# Substitutions in a minibinder against a Micrococcales cyclase

The target is a cyclase from Micrococcales, possibly a single domain of the protein: MASSFTVITRARVPRERLFDLSLDIDAHLSSMSASEERAIEGVTAGGIGLGETVTWRARHFGIWFTMTVRIAELDRPRRFVDEQVRGPFRSFRHEHVFVDDSDGGTVMTDTITLASPVFGALAEQPILVPYLRRLIVERNRHLVDAR

The starting design is a 93-residue minibinder: MEKERTIVREMTEEDRRNPLALLVFAVIYVFTNERGGYDFEALSYRLYRDEDGDLVIDAVIRRKSDDSRFRYRFRLTELDDGRFRLVIRERRE

This is the structural model for those sequences.
Amino acid sequence: MASSFTVITRARVPRERLFDLSLDIDAHLSSMSASEERAIEGVTAGGIGLGETVTWRARHFGIWFTMTVRIAELDRPRRFVDEQVRGPFRSFRHEHVFVDDSDGGTVMTDTITLASPVFGALAEQPILVPYLRRLIVERNRHLVDAR
Amino acid sequence: MEKERTIVREMTEEDRRNPLALLVFAVIYVFTNERGGYDFEALSYRLYRDEDGDLVIDAVIRRKSDDSRFRYRFRLTELDDGRFRLVIRERRE
């Protein structure tokens, strides 16, 4: 019923910094995805912490979507999870894992698990997963470059 | 009773490269913003281009809470001025 995909990103940035950047609302808004994303409720600037929420408003295919996520799990600087509490998916969970790489860098692993409404699996694997994977890759490139 | 709704929006370069994804996101939007989309699921659908080249989804959609069934047609037209038009027709079965 749910689909999952993983994106692995290698960065020459220390784990603690990349972890903190990944929770920084301002860093997220600087994404290159061209979604015109805004934080409209909750923690709308700076770092978001455990149990806190942010509501994103983003444009996809000319359509505005609103999604509220909560930081459900947080173990700095190793791991955190955000989950949709309100939004366009039936469910959405994003796990972020950060492991030290050689030479002081980081391997960042993003695992997204989602279930779409209405079409479910019929739209997830061929359409939503490729699209969301591309968005995550672009976000990660931006975060690594923002060091 | 048959209901109809029209959405017109600007289309980006990415939208033109993936009109199927556009149509899917528009469907998600309609159900999640207007009809409590968590309670709906598609039982079947057919995706095709009609004689005018418009991308069409015909679907049978079930409301889980009361097992109501609906026939939907989602028709996506690319307009000459760079916008898209989505016409949504709904009929309860």
């Amino acid at each position: 019923m749910a689909s999952s995909f993983t994106v692995i990103t290698r960065a020459r940035v220390p784990r603690e910094r990349l972890f903190d950047l990944s929770l920084d609302i301002d860093a997220h808004l600087s994404s290159m995805s061209a979604s015109e994303e805004r934080a409209i409720e909750g923690v709308t600037a700076g770092g978001i912490g455990l149990g806190e929420t942010v509501t994103w408003r983003a444009r996809h295919f000319g359509i505005w979507f609103t999604m509220t996520v909560r930081i459900a799990e947080l173990d700095r600087p190793r791991r955190f999870v955000d989950e949709q509490v309100r939004g366009p998916f039936r469910s959405f969970r994003h796990e972020h894992v950060f492991v030290d790489d050689s030479d002081g860098g980081t391997v960042m692993t993003d695992t997204i698990t989602l279930a779409s409404p209405v079409f479910g699996a019929l739209a997830e694997q061929p359409i939503l997963v490729p699209y969301l994977r591309r968005l995550i890759v672009e976000r990660n490139r931006h975060l690594v470059d923002a060091r | 009773m048959e209901k109809e709704r029209t959405i017109v929006r600007e289309m980006t370069e990415e939208d033109r490269r993936n009109p199927l994804a556009l149509l899917v996101f528009a469907v998600i939007y309609v159900f999640t913003n207007e009809r409590g989309g968590y309670d709906f699921e598609a039982l079947s659908y057919r995706l095709y281009r009609d004689e005018d080249g418009d991308l069409v989804i015909d679907a049978v959609i079930r409301r889980k809470s009361d097992d109501s069934r609906f026939r939907y047609r989602f028709r996506l037209t690319e307009l000459d001025d760079g916008r898209f038009r989505l016409v949504i027709r709904e009929r309860r079965e």

The site on the target is largely hydrophobic. One side is formed by His60, Phe61, Ile63 and Phe65, and the other by a loop carrying Pro117, Val118 and Phe119, which leads on to Leu122, Ala123, Ile127, Leu128 and Tyr131. At the edges lie the Gly87 to Arg90 segment and Arg134. The binder lays its second helix across this surface, flanked by its first helix, a loop and neighbouring strands. All structures and binding effects here are model predictions, and experiments might show something different.

1. Val24 to Leu is likely a wash for binding. Val24, on the binder's second helix, touches target Ala123, Ile127 and Leu128. Leucine keeps the first two and loses Leu128, and the salt bridge from binder Glu14 to target Arg134 also drops out. This patch seems to accept either aliphatic side chain. The starting design remains the best design so far.

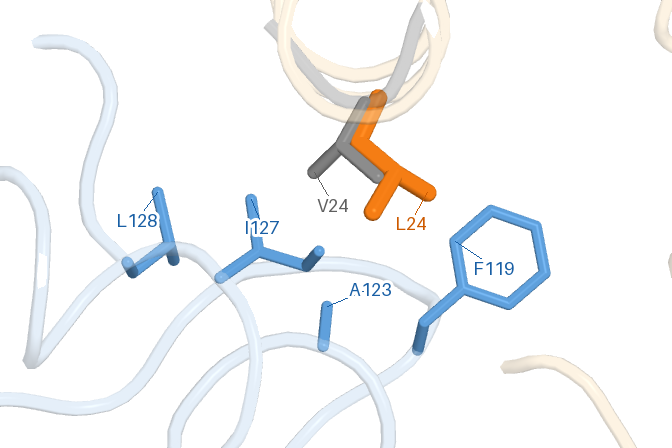
Val24 to Leu beside target Phe119, Ala123, Ile127 and Leu128, with the old side chain in gray, the new one in orange and target residues in blue. Only one of the repeated predictions is pictured each time, with dashes for its possible hydrogen bonds; the text goes by what most predictions agree on, which may be fewer bonds.

2. The mutant combining Leu22 to Tyr and Phe40 to Met is predicted to leave affinity about where it was. On the second helix, tyrosine keeps leucine's contact with target Phe61 and extends to Ile63. On the second strand, Phe40 makes backbone hydrogen bonds to target Arg90 and Val118, whereas methionine only grazes Pro117 and Val118. Gains and losses may cancel, and neither substitution is kept.

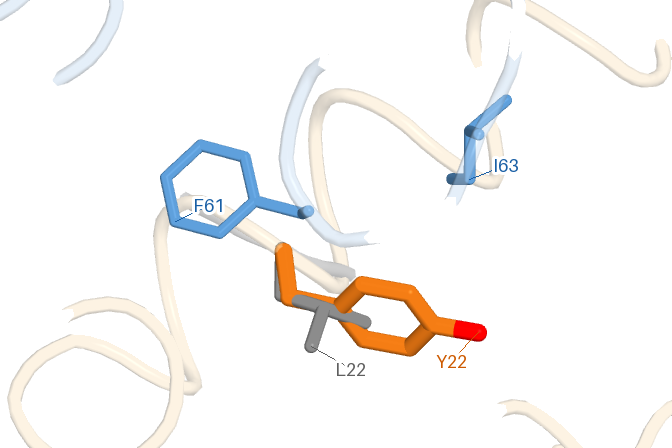
Leu22 to Tyr, with target Phe61 and Ile63.

3. The bottom line on Thr32 to Ala is that predicted binding is essentially unaffected. Both side chains rest against target Pro88 from the far end of the second helix, and binder Asn18 picks up a contact with target Phe61. The threonine hydroxyl appears dispensable here, but removing it brings no advantage, so Thr32 stays.

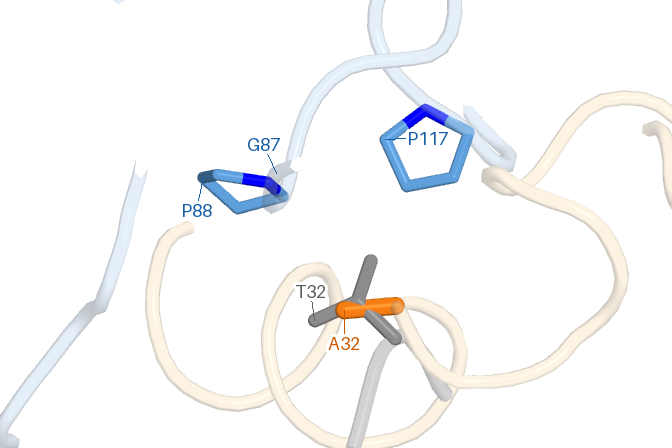
Thr32 to Ala, with target Gly87, Pro88 and Pro117.

4. Phe25 to Leu together with Tyr45 to Ile is likely a setback. Phe25 sits mid-helix among target His60, Phe61, Phe65, Leu128 and Tyr131, while Tyr45 on the second strand covers Phe119 and Leu122. The mutant cannot be placed reliably on the target, so its contacts are unknown. Smaller aliphatic side chains probably fill these spaces less well than rings, though the pair does not reveal which loss matters more. Both rings are retained.

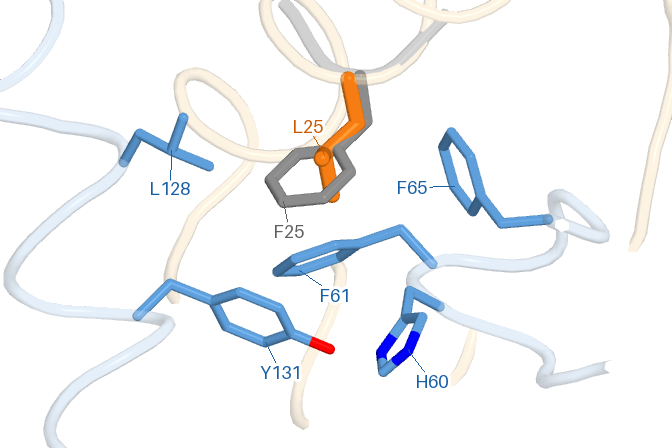
Phe25 to Leu, with target His60, Phe61, Phe65, Leu128 and Tyr131.

5. In complex with the target, the mutant with Val24 to Leu and Ala26 to Tyr has higher predicted affinity. Ala26, on the second helix, hardly reaches target Ile63, but tyrosine lies against it, and Leu24 now meets Phe119 and Ile127. Binder Arg9 gains a hydrogen bond to the target's Phe61 backbone and binder Ala59 meets Phe119, while binder Asp15 and Ile28 loosen from Phe61 and Pro88 respectively. Since Leu24 alone was neutral, the tyrosine probably supplies the gain by covering more hydrophobic surface, perhaps with the leucine's help. This becomes the best design so far.

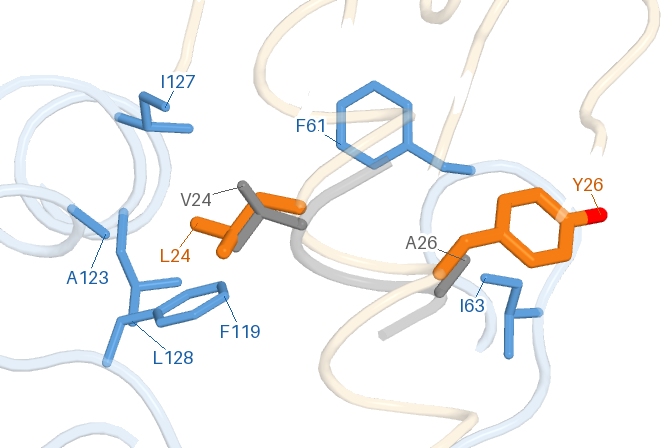
Val24 to Leu and Ala26 to Tyr, with target Phe61, Ile63, Phe119, Ala123, Ile127 and Leu128.

6. For Val30 to Asp, the verdict is poorer predicted binding. Neither residue makes a lasting contact with the target, and the only addition is binder Ile61 against target Val118, so the contacts do not explain the result. Aspartate is a poor helix former and costly to bury, and may unsettle the second helix. Val30 stays.

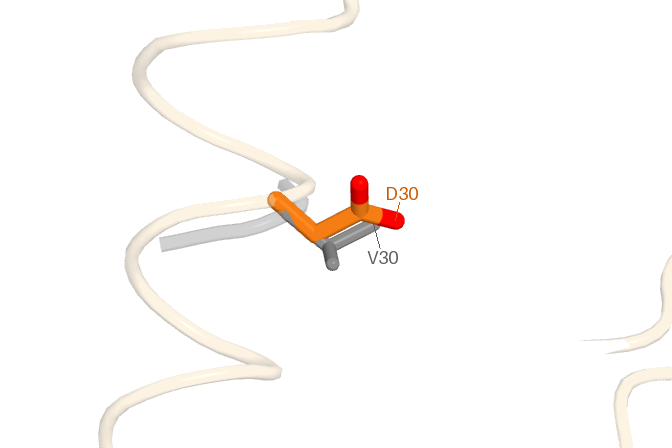
Val30 to Asp, with no target residue near enough to be drawn.

7. Glu14 to Arg is likely to weaken binding. At this position in the first helix, both side chains lean on target Phe61. Binder Tyr38 gains a hydrogen bond to the target's Phe89 backbone, but binder Arg9 now lies near target Arg59, and binder Ala59 leaves Phe119. With target Arg134 also in this region, replacing an acid with a base plausibly brings too much positive charge together. The substitution is dropped.

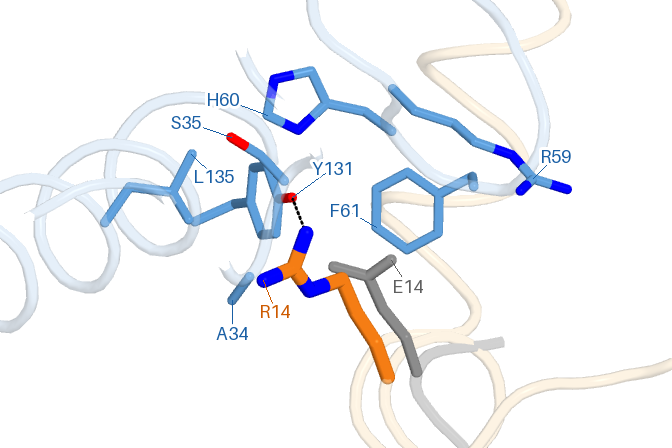
Glu14 to Arg, with target Arg59, His60, Phe61 and Tyr131 among its neighbours.

8. The Glu14 to Asp mutant comes out neutral for predicted affinity. Aspartate keeps the Phe61 contact and forms a salt bridge with target Arg134, as glutamate did in the starting design. Binder Ile28 also regains target Pro88, and binder Tyr38 bonds to the Phe89 backbone. Set beside the arginine result, this suggests that charge matters more than length here. With no clear gain, Glu14 remains.

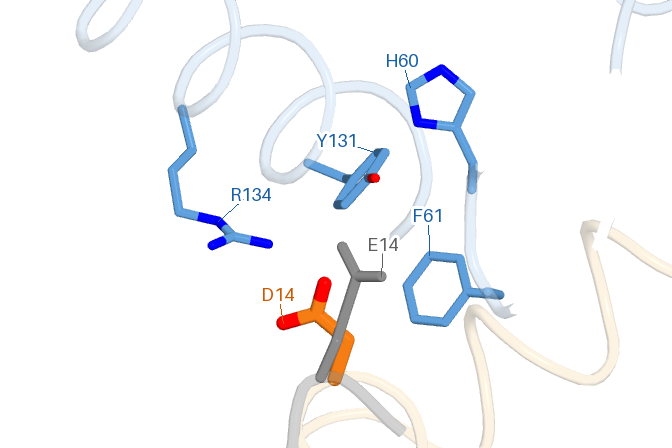
Glu14 to Asp, with target His60, Phe61, Tyr131 and Arg134.

9. Glu14 to Arg with Ala21 to Ile comes down to much poorer predicted binding. Both original residues touch target Phe61, Ala21 from early in the second helix, and the mutant has no dependable binding pose. Arg14 alone was less damaging, so isoleucine appears to add to the harm, possibly because a branched side chain cannot fit where a methyl group meets the ring. Neither is carried forward.

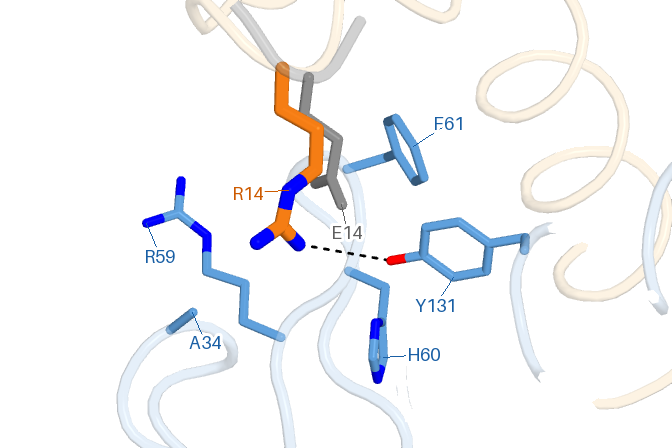
Glu14 to Arg, with target Ala34, Arg59, His60, Phe61 and Tyr131.

10. Ile28 to Leu with Glu41 to Leu is likely a step back. Ile28 on the second helix touches target Pro117, and leucine adds Phe65 and Pro88. Position 41, on the second strand, only skims the target either way. Binder Gly36 gains a backbone hydrogen bond to target Gly87, but binder Tyr38 loses its own, and binder Ala42 loses both its bond to Val118 and its contact with Phe119. The extra packing may come at the cost of seating the strand, and the pair is discarded.

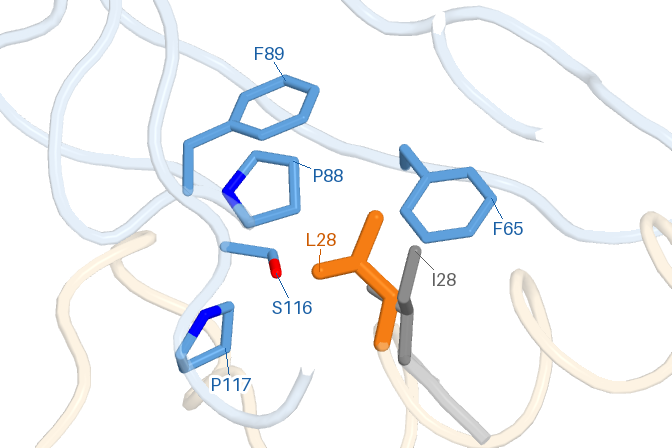
Ile28 to Leu, with target Phe65, Pro88, Phe89, Ser116 and Pro117.

11. With Glu14 to Asn and Tyr38 to Arg, the complex is predicted to lose affinity. Asn14 has no charge and only brushes target Phe61 and Tyr131. Tyr38, in the loop after the second helix, hydrogen-bonds to the target's Gly87 backbone and lies against Phe89 and Arg90, whereas arginine keeps just a faint contact with the like-charged Arg90. Either substitution could be responsible, and a new hydrogen bond from binder Asn18 to target Arg134 does not compensate. Both are dropped.

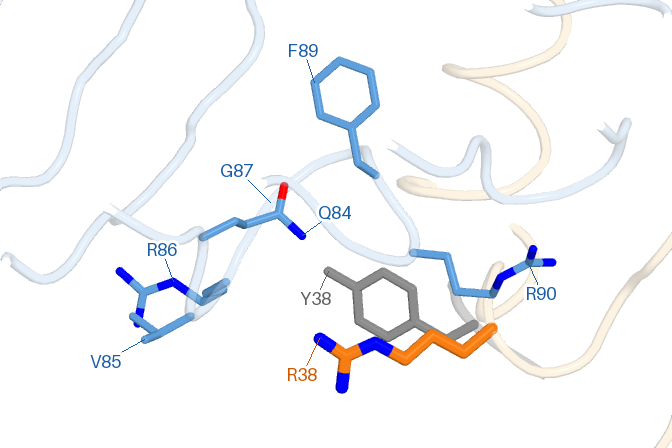
Tyr38 to Arg, with target Gln84, Gly87, Phe89 and Arg90 among the residues drawn.

12. The upshot of Phe40 to Met on its own is little change in predicted binding. In the best design so far, Phe40 only skims target Pro117 and Val118, and methionine is similarly distant from Arg90 and Pro117. Binder Ala42 loses its backbone bond to Val118, while binder Leu24 and Ile28 gain Ala123 and Pro88 respectively. The ring seems replaceable at this position, but Phe40 is kept.

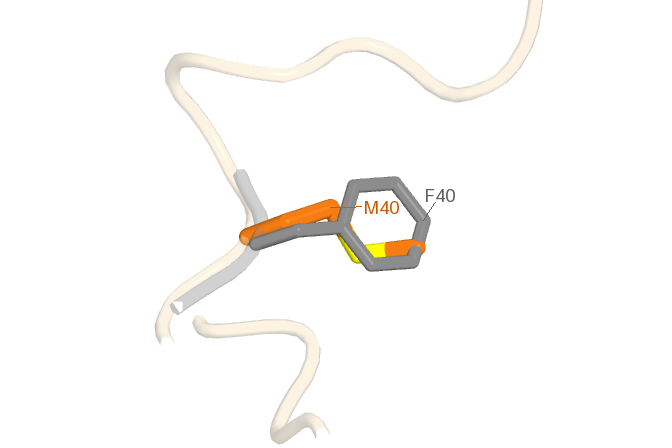
Phe40 to Met, with no target residue within drawing range.

13. Asp15 to Glu with Phe40 to Leu is likely a major setback. The longer Glu15, on the first helix, makes fuller contact with target Phe61, but Leu40 has no persistent partner on the target. Binder Ala42 loses its bond to Val118, and both it and binder Ala59 come off Phe119. Those strands may be lifting from the target loop, although methionine at 40 was tolerated and the blame cannot be assigned to leucine alone. The mutant is set aside.

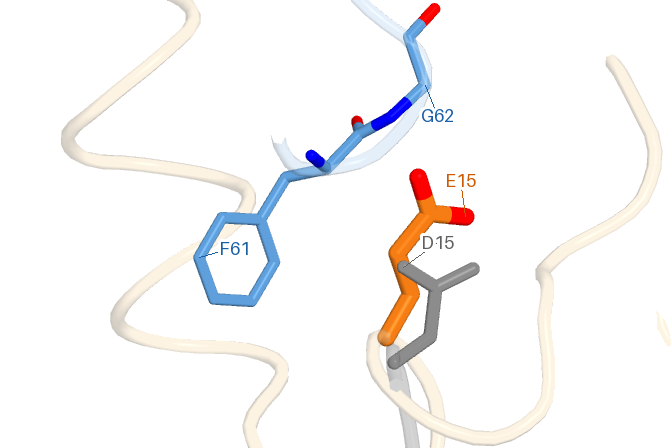
Asp15 to Glu, with target Phe61 and Gly62.

14. Gly37 to Pro is predicted to enhance affinity for the target. Glycine in this binder loop makes no consistent contact. Proline nestles against target Pro88, Phe89 and Arg90, and its backbone hydrogen-bonds to Arg90, although binder Ala42 loses its bond to Val118. The ring adds nonpolar surface and probably also stiffens the loop in a shape that suits the target. This is now the best design so far.

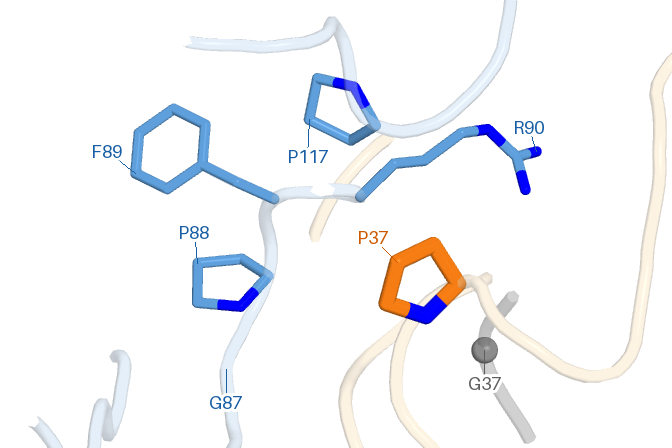
Gly37 to Pro, with target Gly87, Pro88, Phe89, Arg90 and Pro117.

15. For Ile28 to Met with Ala59 to Ser, the net result is weaker predicted binding. Methionine keeps target Pro117 but trades Leu128 for Pro88 and Phe89. Serine, on the third strand, largely gives up alanine's contact with target Phe119, and binder Phe40 loses a backbone bond to Arg90. A more flexible chain at 28 or a hydroxyl beside the hydrophobic ring could each be the cause. Neither is retained.

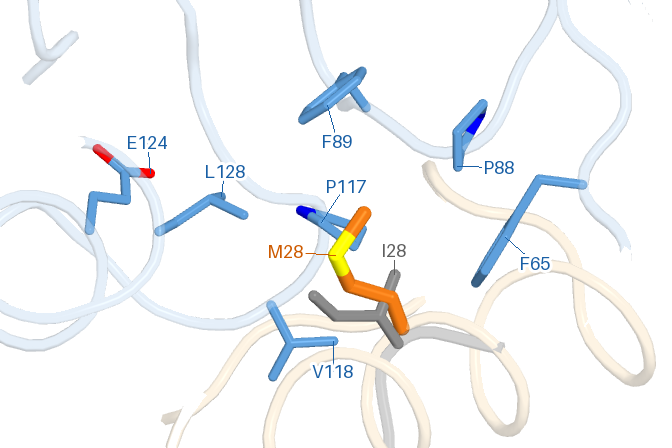
Ile28 to Met, with target Phe65, Pro88, Phe89, Pro117 and Leu128 among its neighbours.

16. Leu22 to Phe with Tyr29 to Gln is likely a large loss for binding. Phe22 adds target Ile63 to its Phe61 contact, and Gln29, further along the same helix, still touches Ile63 and Phe65 as tyrosine did. Binder Tyr38 loses its bond to Gly87, and binder Ala42 leaves Phe119. A ring at 22 was tolerated in the second mutant, so suspicion falls on placing a polar amide against hydrophobic residues, but no mutant isolates it. The pair is rejected.

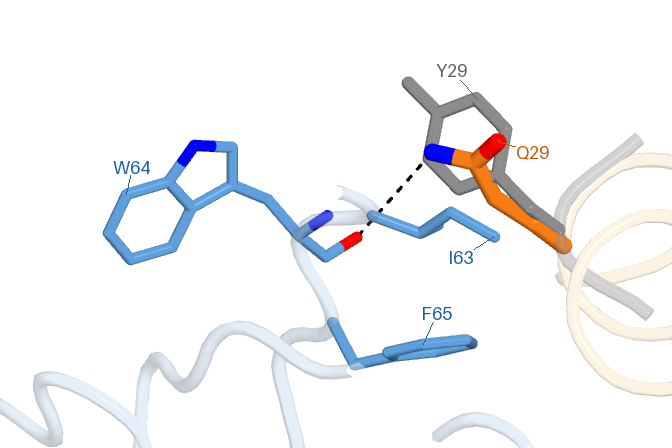
Tyr29 to Gln, with target Ile63, Trp64 and Phe65.

17. The mutant with Phe31 to Leu and Leu43 to Glu shows increased predicted affinity. Leu31, on the second helix, touches target Val118 less than phenylalanine did, and position 43 on the second strand stays clear of the target. Elsewhere, binder Leu24 gains target Ala123 and Leu128, and binder Thr32 gains Pro117. The helix may be settling more closely, but the substituted residues' own contacts do not explain the gain, and neither can be credited separately. Both are carried forward.

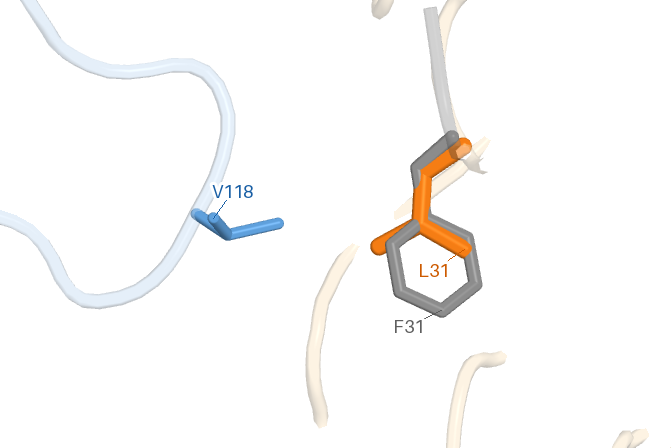
Phe31 to Leu, with target Val118.

That last mutant is the best design overall. It carries Val24 to Leu, Ala26 to Tyr, Phe31 to Leu, Gly37 to Pro and Leu43 to Glu, and is predicted to bind far better than the starting design, with a confidently modelled interface.

Its sequence is: MEKERTIVREMTEEDRRNPLALLLFYVIYVLTNERGPYDFEAESYRLYRDEDGDLVIDAVIRRKSDDSRFRYRFRLTELDDGRFRLVIRERRE

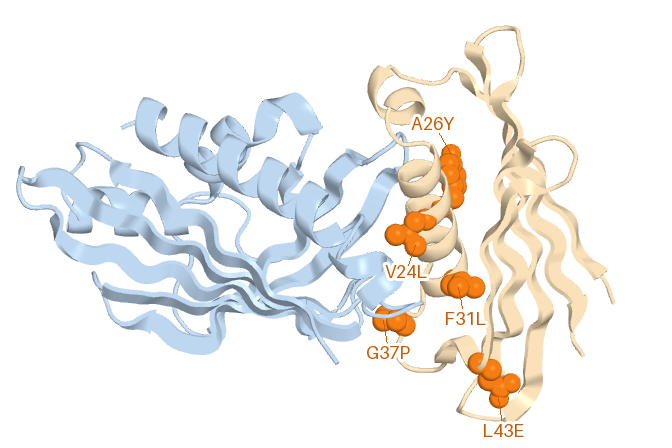
The final complex, with the target in pale blue, the binder in pale orange and side chains that differ from the start as orange spheres.

Against this target, the predictions favor a hydrophobic second helix with aromatic residues at binder positions 25, 26 and 29, facing the target's His60 to Phe65 side. Aliphatic Leu24 and Ile28 cover the other side, from target Pro117 to Leu128, and binder Val27, Ala42, Tyr45 and Ile57 surround target Phe119. In the binder loop, the predictions favor Pro37 against target Pro88 to Arg90, followed by Tyr38, which finishes hydrogen-bonded to target Gln84 and the Gly87 backbone. Binder position 14 suits either acid, within reach of target Arg134, and position 21 seems best kept small. Leu31 and Glu43 are supported only as a pair.

The predictions argue against arginine at binder position 14 and aspartate at 30. More tentatively, since the evidence comes from paired substitutions, they discourage replacing the rings at 25, 29, 38 and 45, changing Ile28, or pulling the binder's strands away from target Phe119.